# A nanobody against UPF0235 protein THEYE_A0407

Target, UPF0235 protein THEYE_A0407 (possibly one domain of it): MEIPLSKDKDGYLLKVLVKTGAKITGIGGIEGNTLKLRLAAQPHDGLANKELIEMLSEILNIPKSRIEIIKGKTSKHKIIKLKGELV

Starting nanobody: QVQLQESGGGLVQAGGSLRLSCAVSGSIESFTDGGWYRQAPGKQREFVASIKDDDRIKYRDSVKGRFTISRDNAKNTVYLQMNSLKPEDTAVYYCNALIEGQDEPGFVFLYWGQGTQVTVSS

Predicted starting complex, target first:
């Protein structure tokens, strides 16, 4: 059990909780249908958001262009739109 | 707890066949979409085939006509029949699936298997 998703128009929504400045990056677990992620980047100049999108692209095996932060760009609590099909 | 388990990998000569299975274990409401991906050493994981809950099927162009994806919903299993295998098909093959949980309406869960090695010798 790795990634909880809710269905949305033309894709899926993913709730994430981000911890920046982590020494160990990757999936930090799942809590209440929220995927916890650890990022190395500090939370400034969009670097954490860029790393988040790169990490999700690798985890989900989809191009970065299909991944959009639709809410919480400046918050640790984010909603991610995943466009199209995941399987 | 839900797990995906691949089986059926192995060593085969070029031109040969293998059948991969991906069984979903654990307590689930339904198995909707299933897919196969592969990763050769030093390369990114790539799409191979998928089958949706409405039976729509897609294939990577390089395997079309040689590979066949199917599923058995009674056994919660997805299959990949691989015919006319070539050395370039050598990779670890992973299945993934979208699965509806029994107690979580409106949510689906994306799972990945552990992988099974397919090696095609020339």
């Amino acid at each position: 059990m790795e990634i909880p998703l809710s269905k949305d128009k033309d894709g899926y929504l993913l709730k994430v909780l981000v911890k920046t400045g982590a020494k160990i990056t990757g999936i930090g677990g799942i809590e209440g249908n929220t995927l916890k992620l650890r990022l190395a980047a500090q939370p400034h100049d969009g670097l954490a958001n860029k790393e988040l999108i790169e990490m999700l692209s690798e985890i989900l095996n989809i191009p970065k262009s299909r991944i959009e932060i639709i809410k919480g760009k400046t918050s640790k609590h984010k909603i991610i739109k995943l466009k199209g099909e995941l399987v | 707890q839900v797990q995906l388990q691949e089986s059926g990998g192995g060593l085969v000569q070029a031109g040969g066949s293998l059948r991969l299975s991906c069984a979903v274990s654990g307590s689930i409401e339904s198995f909707t979409d299933g897919g196969w991906y592969r990763q050769a050493p030093g390369k990114q994981r790539e799409f191979v085939a998928s089958i949706k809950d409405d039976d729509r099927i897609k294939y990577r162009d390089s395997v079309k006509g040689r590979f066949t994806i199917s599923r058995d919903n009674a056994k919660n299993t997805v299959y990949l029949q691989m015919n006319s295998l070539k050395p370039e098909d050598t990779a670890v093959y992973y299945c993934n699936a979208l699965i509806e949980g029994q107690d979580e309406p409106g949510f689906v869960f994306l799972y990945w298997g552990q992988g099974t090695q397919v090696t095609v010798s020339s």

## The site

The nanobody's CDR3 runs alongside the target's N-terminal strand, hydrogen bonding backbone to backbone with target I3 and L5. Side chains from all three CDRs surround the target's last residue, V87. CDR2 forms salt bridges with target E85, and the framework rests against target N61.

All structures and binding outcomes here are computed predictions, not laboratory measurements. Numbering is sequential along each chain and follows no antibody scheme. Every edit is to the nanobody, and each candidate is compared with the working design, the best so far.

## CDR3 and the surroundings of V87

The first candidate carries A97Q and V108P, and predicted binding is sharply reduced. A97 only grazes target V87, while V108 lies against target L5 and Y12 and shares a backbone hydrogen bond with L5. The candidate cannot be placed reliably on the target. Proline lacks a backbone NH and could break the strand pairing, though the bulkier glutamine may also be responsible.

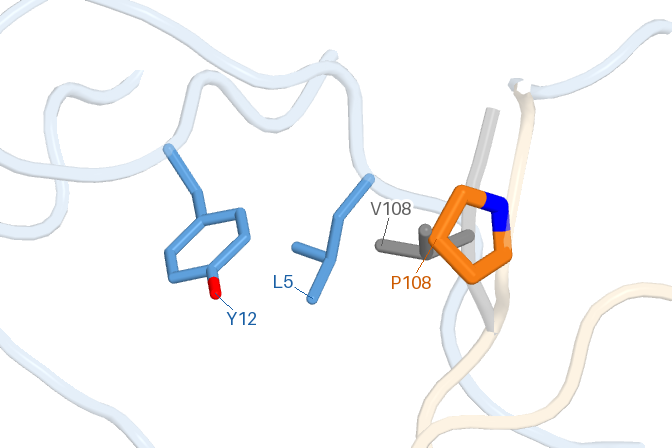
V108P laid onto the earlier pose near target L5 and Y12, with the old side chain gray, the new one orange and target residues blue. The close-ups each come from a single predicted structure, whose polar contacts are dashed; the discussion ignores those that don't recur across predictions.

With D33G and G34P in CDR1, predicted binding is greatly reduced. D33 sits against target V87 and G34 just brushes it, but the candidate has no dependable pose. Adding a flexible glycine and replacing another with a rigid proline may reshape the loop.

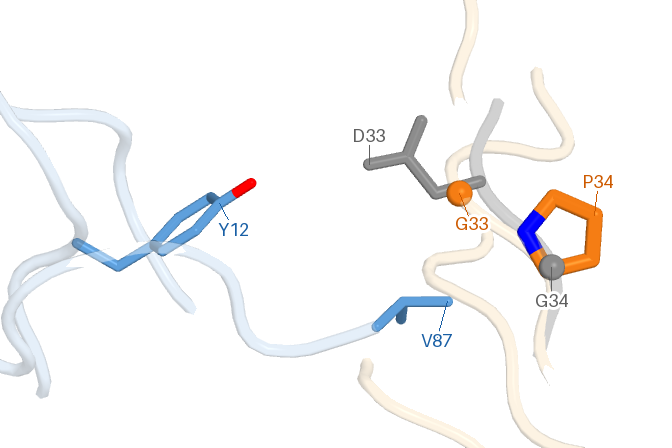
D33G and G34P laid onto the earlier pose, with target Y12 and V87.

Pairing L98I with F109Y leaves predicted binding about the same. Isoleucine keeps the leucine's contact with target V87 but loses target Y12, and tyrosine rests on target P4 as phenylalanine does. Both edits largely preserve size and character, and neither is kept.

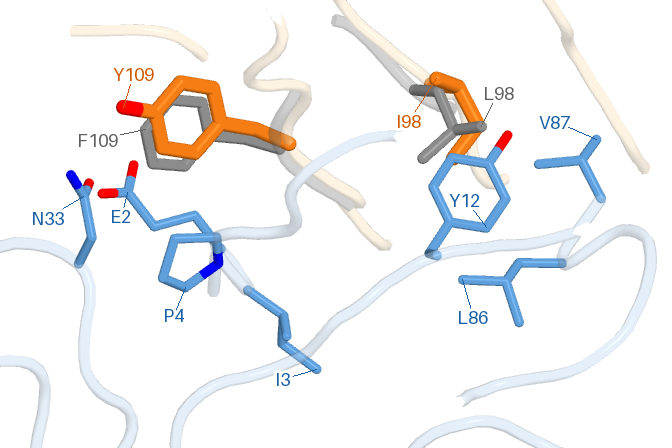
L98I and F109Y, with target residues including P4, Y12 and V87.

N96Y comes next, and predicted binding is heavily reduced. The CDR3 asparagine fits against target V87, whereas the tyrosine candidate finds no convincing placement. There is probably too little room for a ring beside the target's C-terminus.

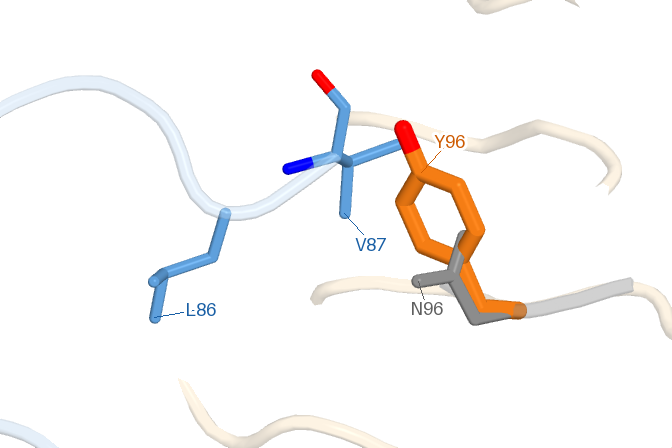
N96Y laid onto the earlier pose, with target L86 and V87.

## CDR3 along the N-terminal strand

With F109T, predicted binding is greatly improved. The phenylalanine lies on target P4, while the threonine lies against target E2. Nanobody W112 now touches target M1 and makes a backbone hydrogen bond with it, and R45 bonds to the backbone of target I59. In exchange, L98 loses target Y12, and F107 loses target L5 and N33. A small, polar side chain seems to suit the acidic neighbour and let the strand pairing extend. This candidate becomes the working design.

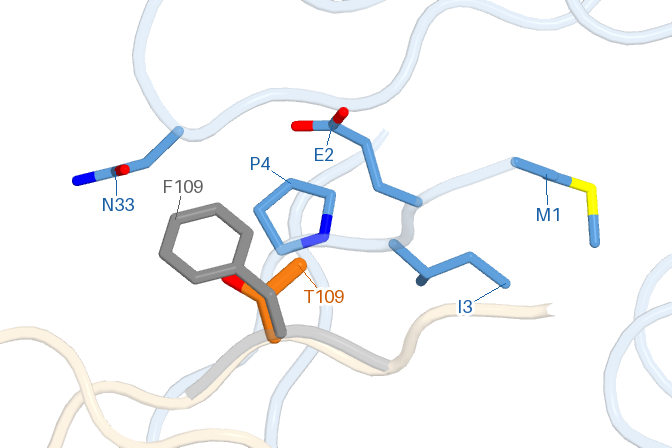
F109T, with target residues including M1, E2 and P4.

Predicted binding is essentially unchanged by G106N with F107L. Asparagine keeps the glycine's backbone hydrogen bond with target K7, leucine takes the ring's place against target S6, and nanobody N96 gains contact with target V87. Neither position appears to need its original side chain, but the edits are not carried forward.

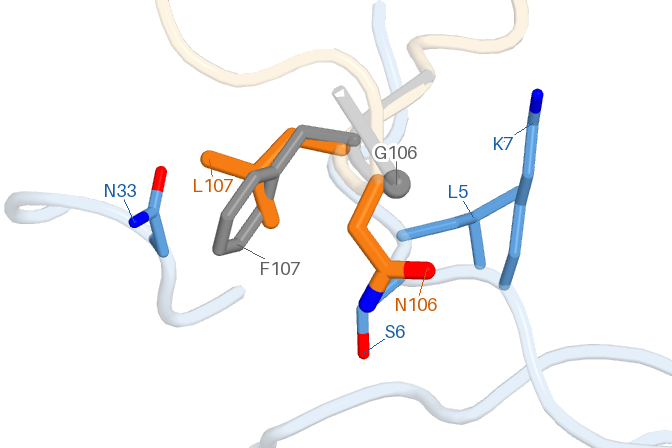
G106N and F107L, with target L5, S6, K7 and N33.

## Either side of the C-terminus

A candidate combines R56L in CDR2 with L110M in CDR3, and predicted binding is much reduced. Leucine cannot make the arginine's salt bridge with target E85, and nanobody K52 loses its hydrogen bond to the backbone of target V87. Methionine keeps the backbone bond and side-chain contact with target I3 and also reaches target L60 and L86. That extra reach could reflect crowding, but this pair alone cannot show which edit costs more.

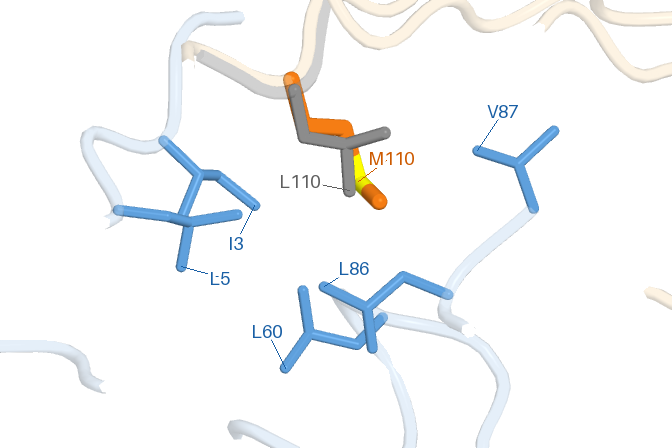
L110M, with target residues including I3, L60 and L86.

G35S together with F107L also gives sharply reduced predicted binding. The CDR1 glycine hardly meets target V87, whereas serine presses against it, and nanobody S50 loses its own contact there. L107 again rests on target S6. Since F107L is tolerated alongside G106N, G35S is the likelier cause, perhaps because even a small side chain displaces V87.

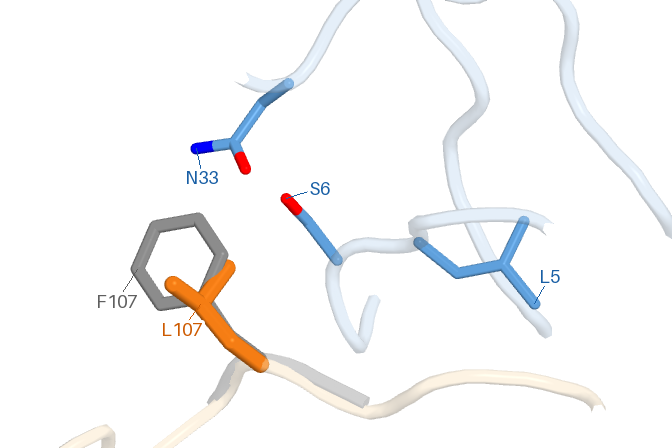
F107L, with target L5, S6 and N33.

T32L leaves predicted binding roughly unchanged. The CDR1 threonine has no lasting contact, and leucine only skims target K7. Elsewhere, nanobody N96 gains target V87, F107 gains target N33, and L98 trades V87 for target Y12, while E100 loses a salt bridge with K7. These shifts may offset one another, and the working design stays as it is.

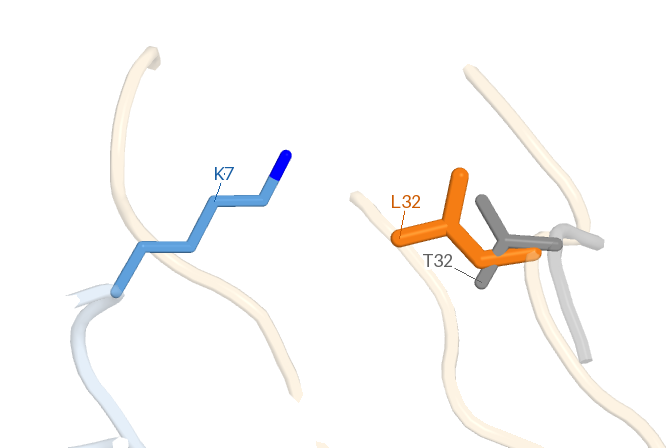
T32L, with target K7.

## CDR3 opposite E2, S6 and K7

F107Y and T109S are tried together, and predicted binding is improved. Tyrosine keeps the contact with target S6 and adds target N33. Serine stays against target E2 and, unlike the threonine, hydrogen bonds to it, as nanobody Y111 now does too. Without threonine's methyl group, the hydroxyl may turn more easily toward the carboxylate. Both edits enter the working design.

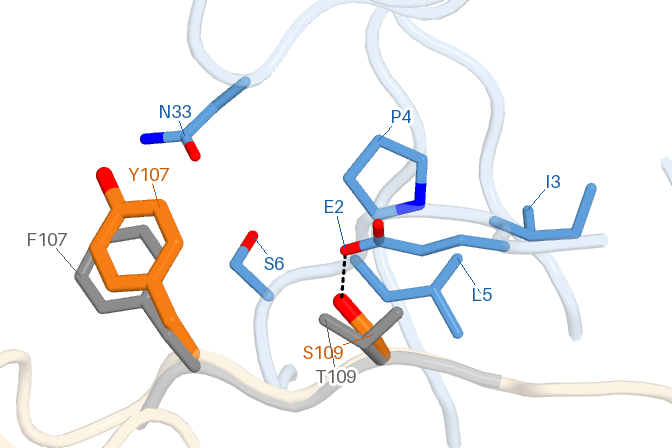
T109S and F107Y, with target residues including E2, S6 and N33.

Reverting one of them with Y107F makes no real difference to predicted binding. Either ring touches target S6 and N33, so the tyrosine hydroxyl seems dispensable, which points to S109 as the source of the previous gain. Y107 stays.

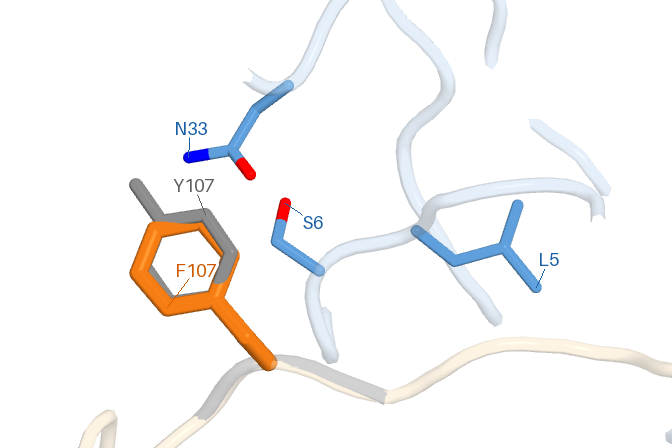
Y107F, with target L5, S6 and N33.

Under E100A, predicted binding is reduced. The glutamate forms a salt bridge with target K7, and alanine, short and uncharged, holds no steady contact. The charge pair appears useful, although the T32L candidate loses it without a net cost. E100 is retained.

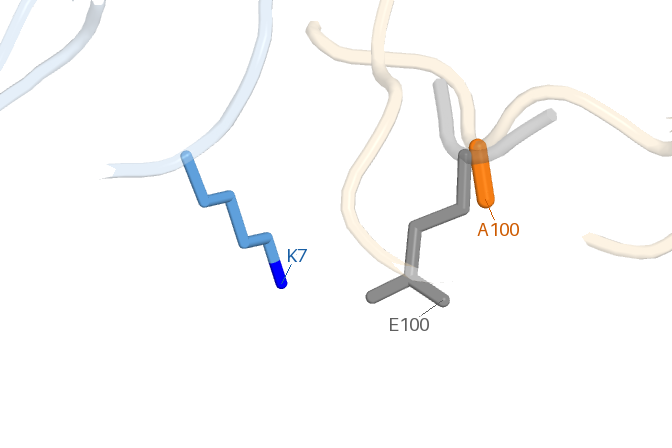
E100A, with target K7.

## Around Y12 and V87

The next candidate has D33A and V108A, and predicted binding is improved. A33 touches target V87 as the aspartate does. A108 keeps the backbone bond with target L5 and the contact with target Y12, but gives up the valine's side-chain contacts with L5 and target K7. Nanobody E100 now settles against K7 and hydrogen bonds to Y12, while K52 and L98 lose their contacts with V87.

The smaller residue at 108 may make room for E100, and removing a negative charge near the target's C-terminal carboxylate may also help. The credit cannot be divided, and the working design takes both edits.

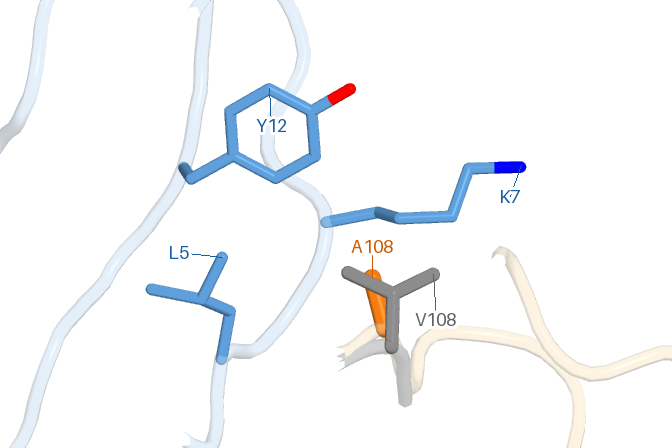
V108A, with target L5, K7 and Y12.

For G34V, predicted binding is about level. Valine, like glycine, only grazes target V87, and nanobody E100 adds some contact with target Y12. Position 34 apparently need not be glycine, so the earlier CDR1 loss more likely comes from the proline or from D33G. The edit is not kept.

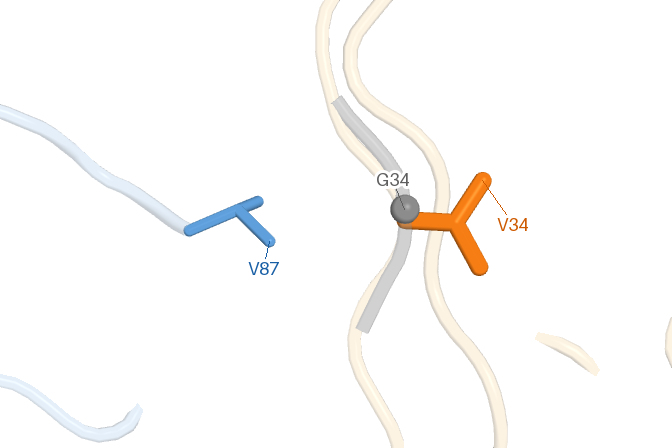
G34V, with target V87.

## The acidic residues E2 and E85

When G106N is combined with S109T, predicted binding is reduced. N106 preserves the backbone bond with target K7. T109 still touches target E2, but the hydrogen bonds to E2 from both position 109 and nanobody Y111 disappear, even as K52 regains its bond to the backbone of target V87. G106N is tolerated in its earlier pairing, so the loss at E2 is the likelier explanation.

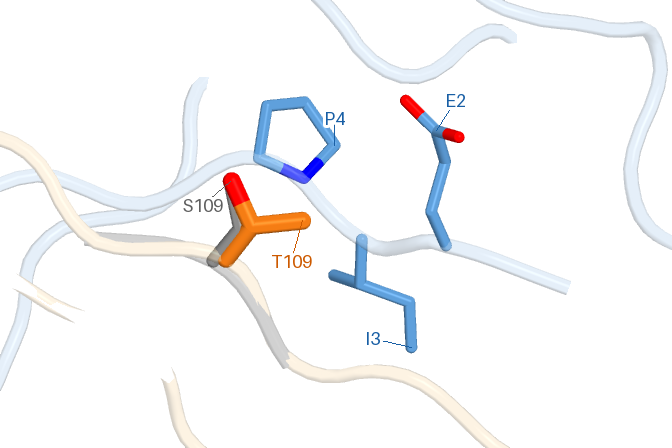
S109T, with target E2, I3 and P4.

K52A with A108V yields reduced predicted binding. Alanine removes the lysine's salt bridge with target E85. Valine recovers its side-chain contacts with target L5 and K7, and nanobody L98 returns to target V87, but E100 loses its close fit against K7 and its hydrogen bond to target Y12. This supports the idea that V108 crowds E100, though the missing salt bridge could equally explain the result. Neither edit is kept.

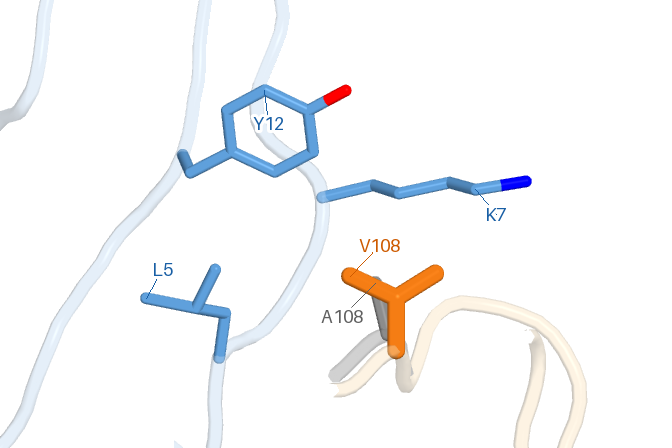
A108V, with target L5, K7 and Y12.

With R56S and Y107F, predicted binding is nearly unchanged, so the working design stands. Serine gives up the salt bridge with target E85, and either ring at 107 now only brushes the target around L5, K7 and N33. The R56 bridge therefore looks expendable. The large loss with R56L and L110M more probably comes from the methionine, or from leucine itself being unsuited to position 56.

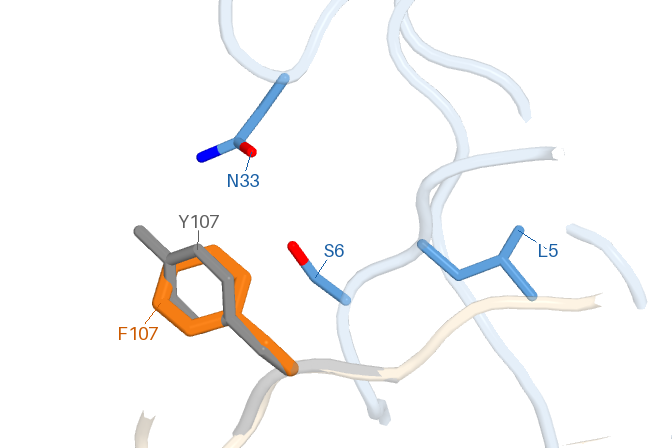
Y107F, with target L5, S6 and N33.

## The whole interface

The best design overall carries D33A, F107Y, V108A and F109S. Its interface is modelled with confidence, and its predicted binding is greatly improved over the start.

Final nanobody: QVQLQESGGGLVQAGGSLRLSCAVSGSIESFTAGGWYRQAPGKQREFVASIKDDDRIKYRDSVKGRFTISRDNAKNTVYLQMNSLKPEDTAVYYCNALIEGQDEPGYASLYWGQGTQVTVSS

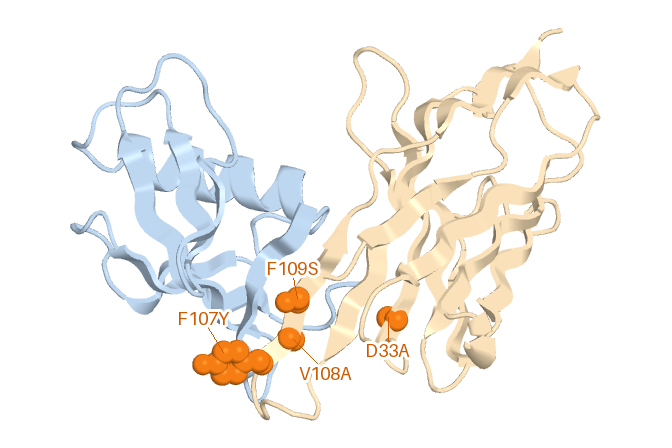
The final complex, with the target pale blue, the nanobody pale orange and the side chains that differ from the start as orange spheres.

The predictions favor a CDR3 that pairs with the target's N-terminal strand, with nanobody G106, A108, L110 and the adjoining W112 bonding to the backbone of target K7, L5, I3 and M1. Position 109 does best with a small hydroxyl side chain, preferably serine, which joins Y111 in hydrogen bonding to target E2. Position 100 favors glutamate, facing target K7 and Y12. Alanines at 108 and 33 are favored as a pair, and lysine at 52, opposite target E85, is worth keeping. Position 107 accepts phenylalanine, tyrosine or leucine, and 56 can do without its charge.

The predictions argue against aromatic rings at 109 and against added bulk beside target V87, at 96 and probably at 35. Proline at 34 or 108, glutamine at 97, glycine at 33, leucine at 56 and methionine at 110 also call for caution, though each is seen only in a pair of edits.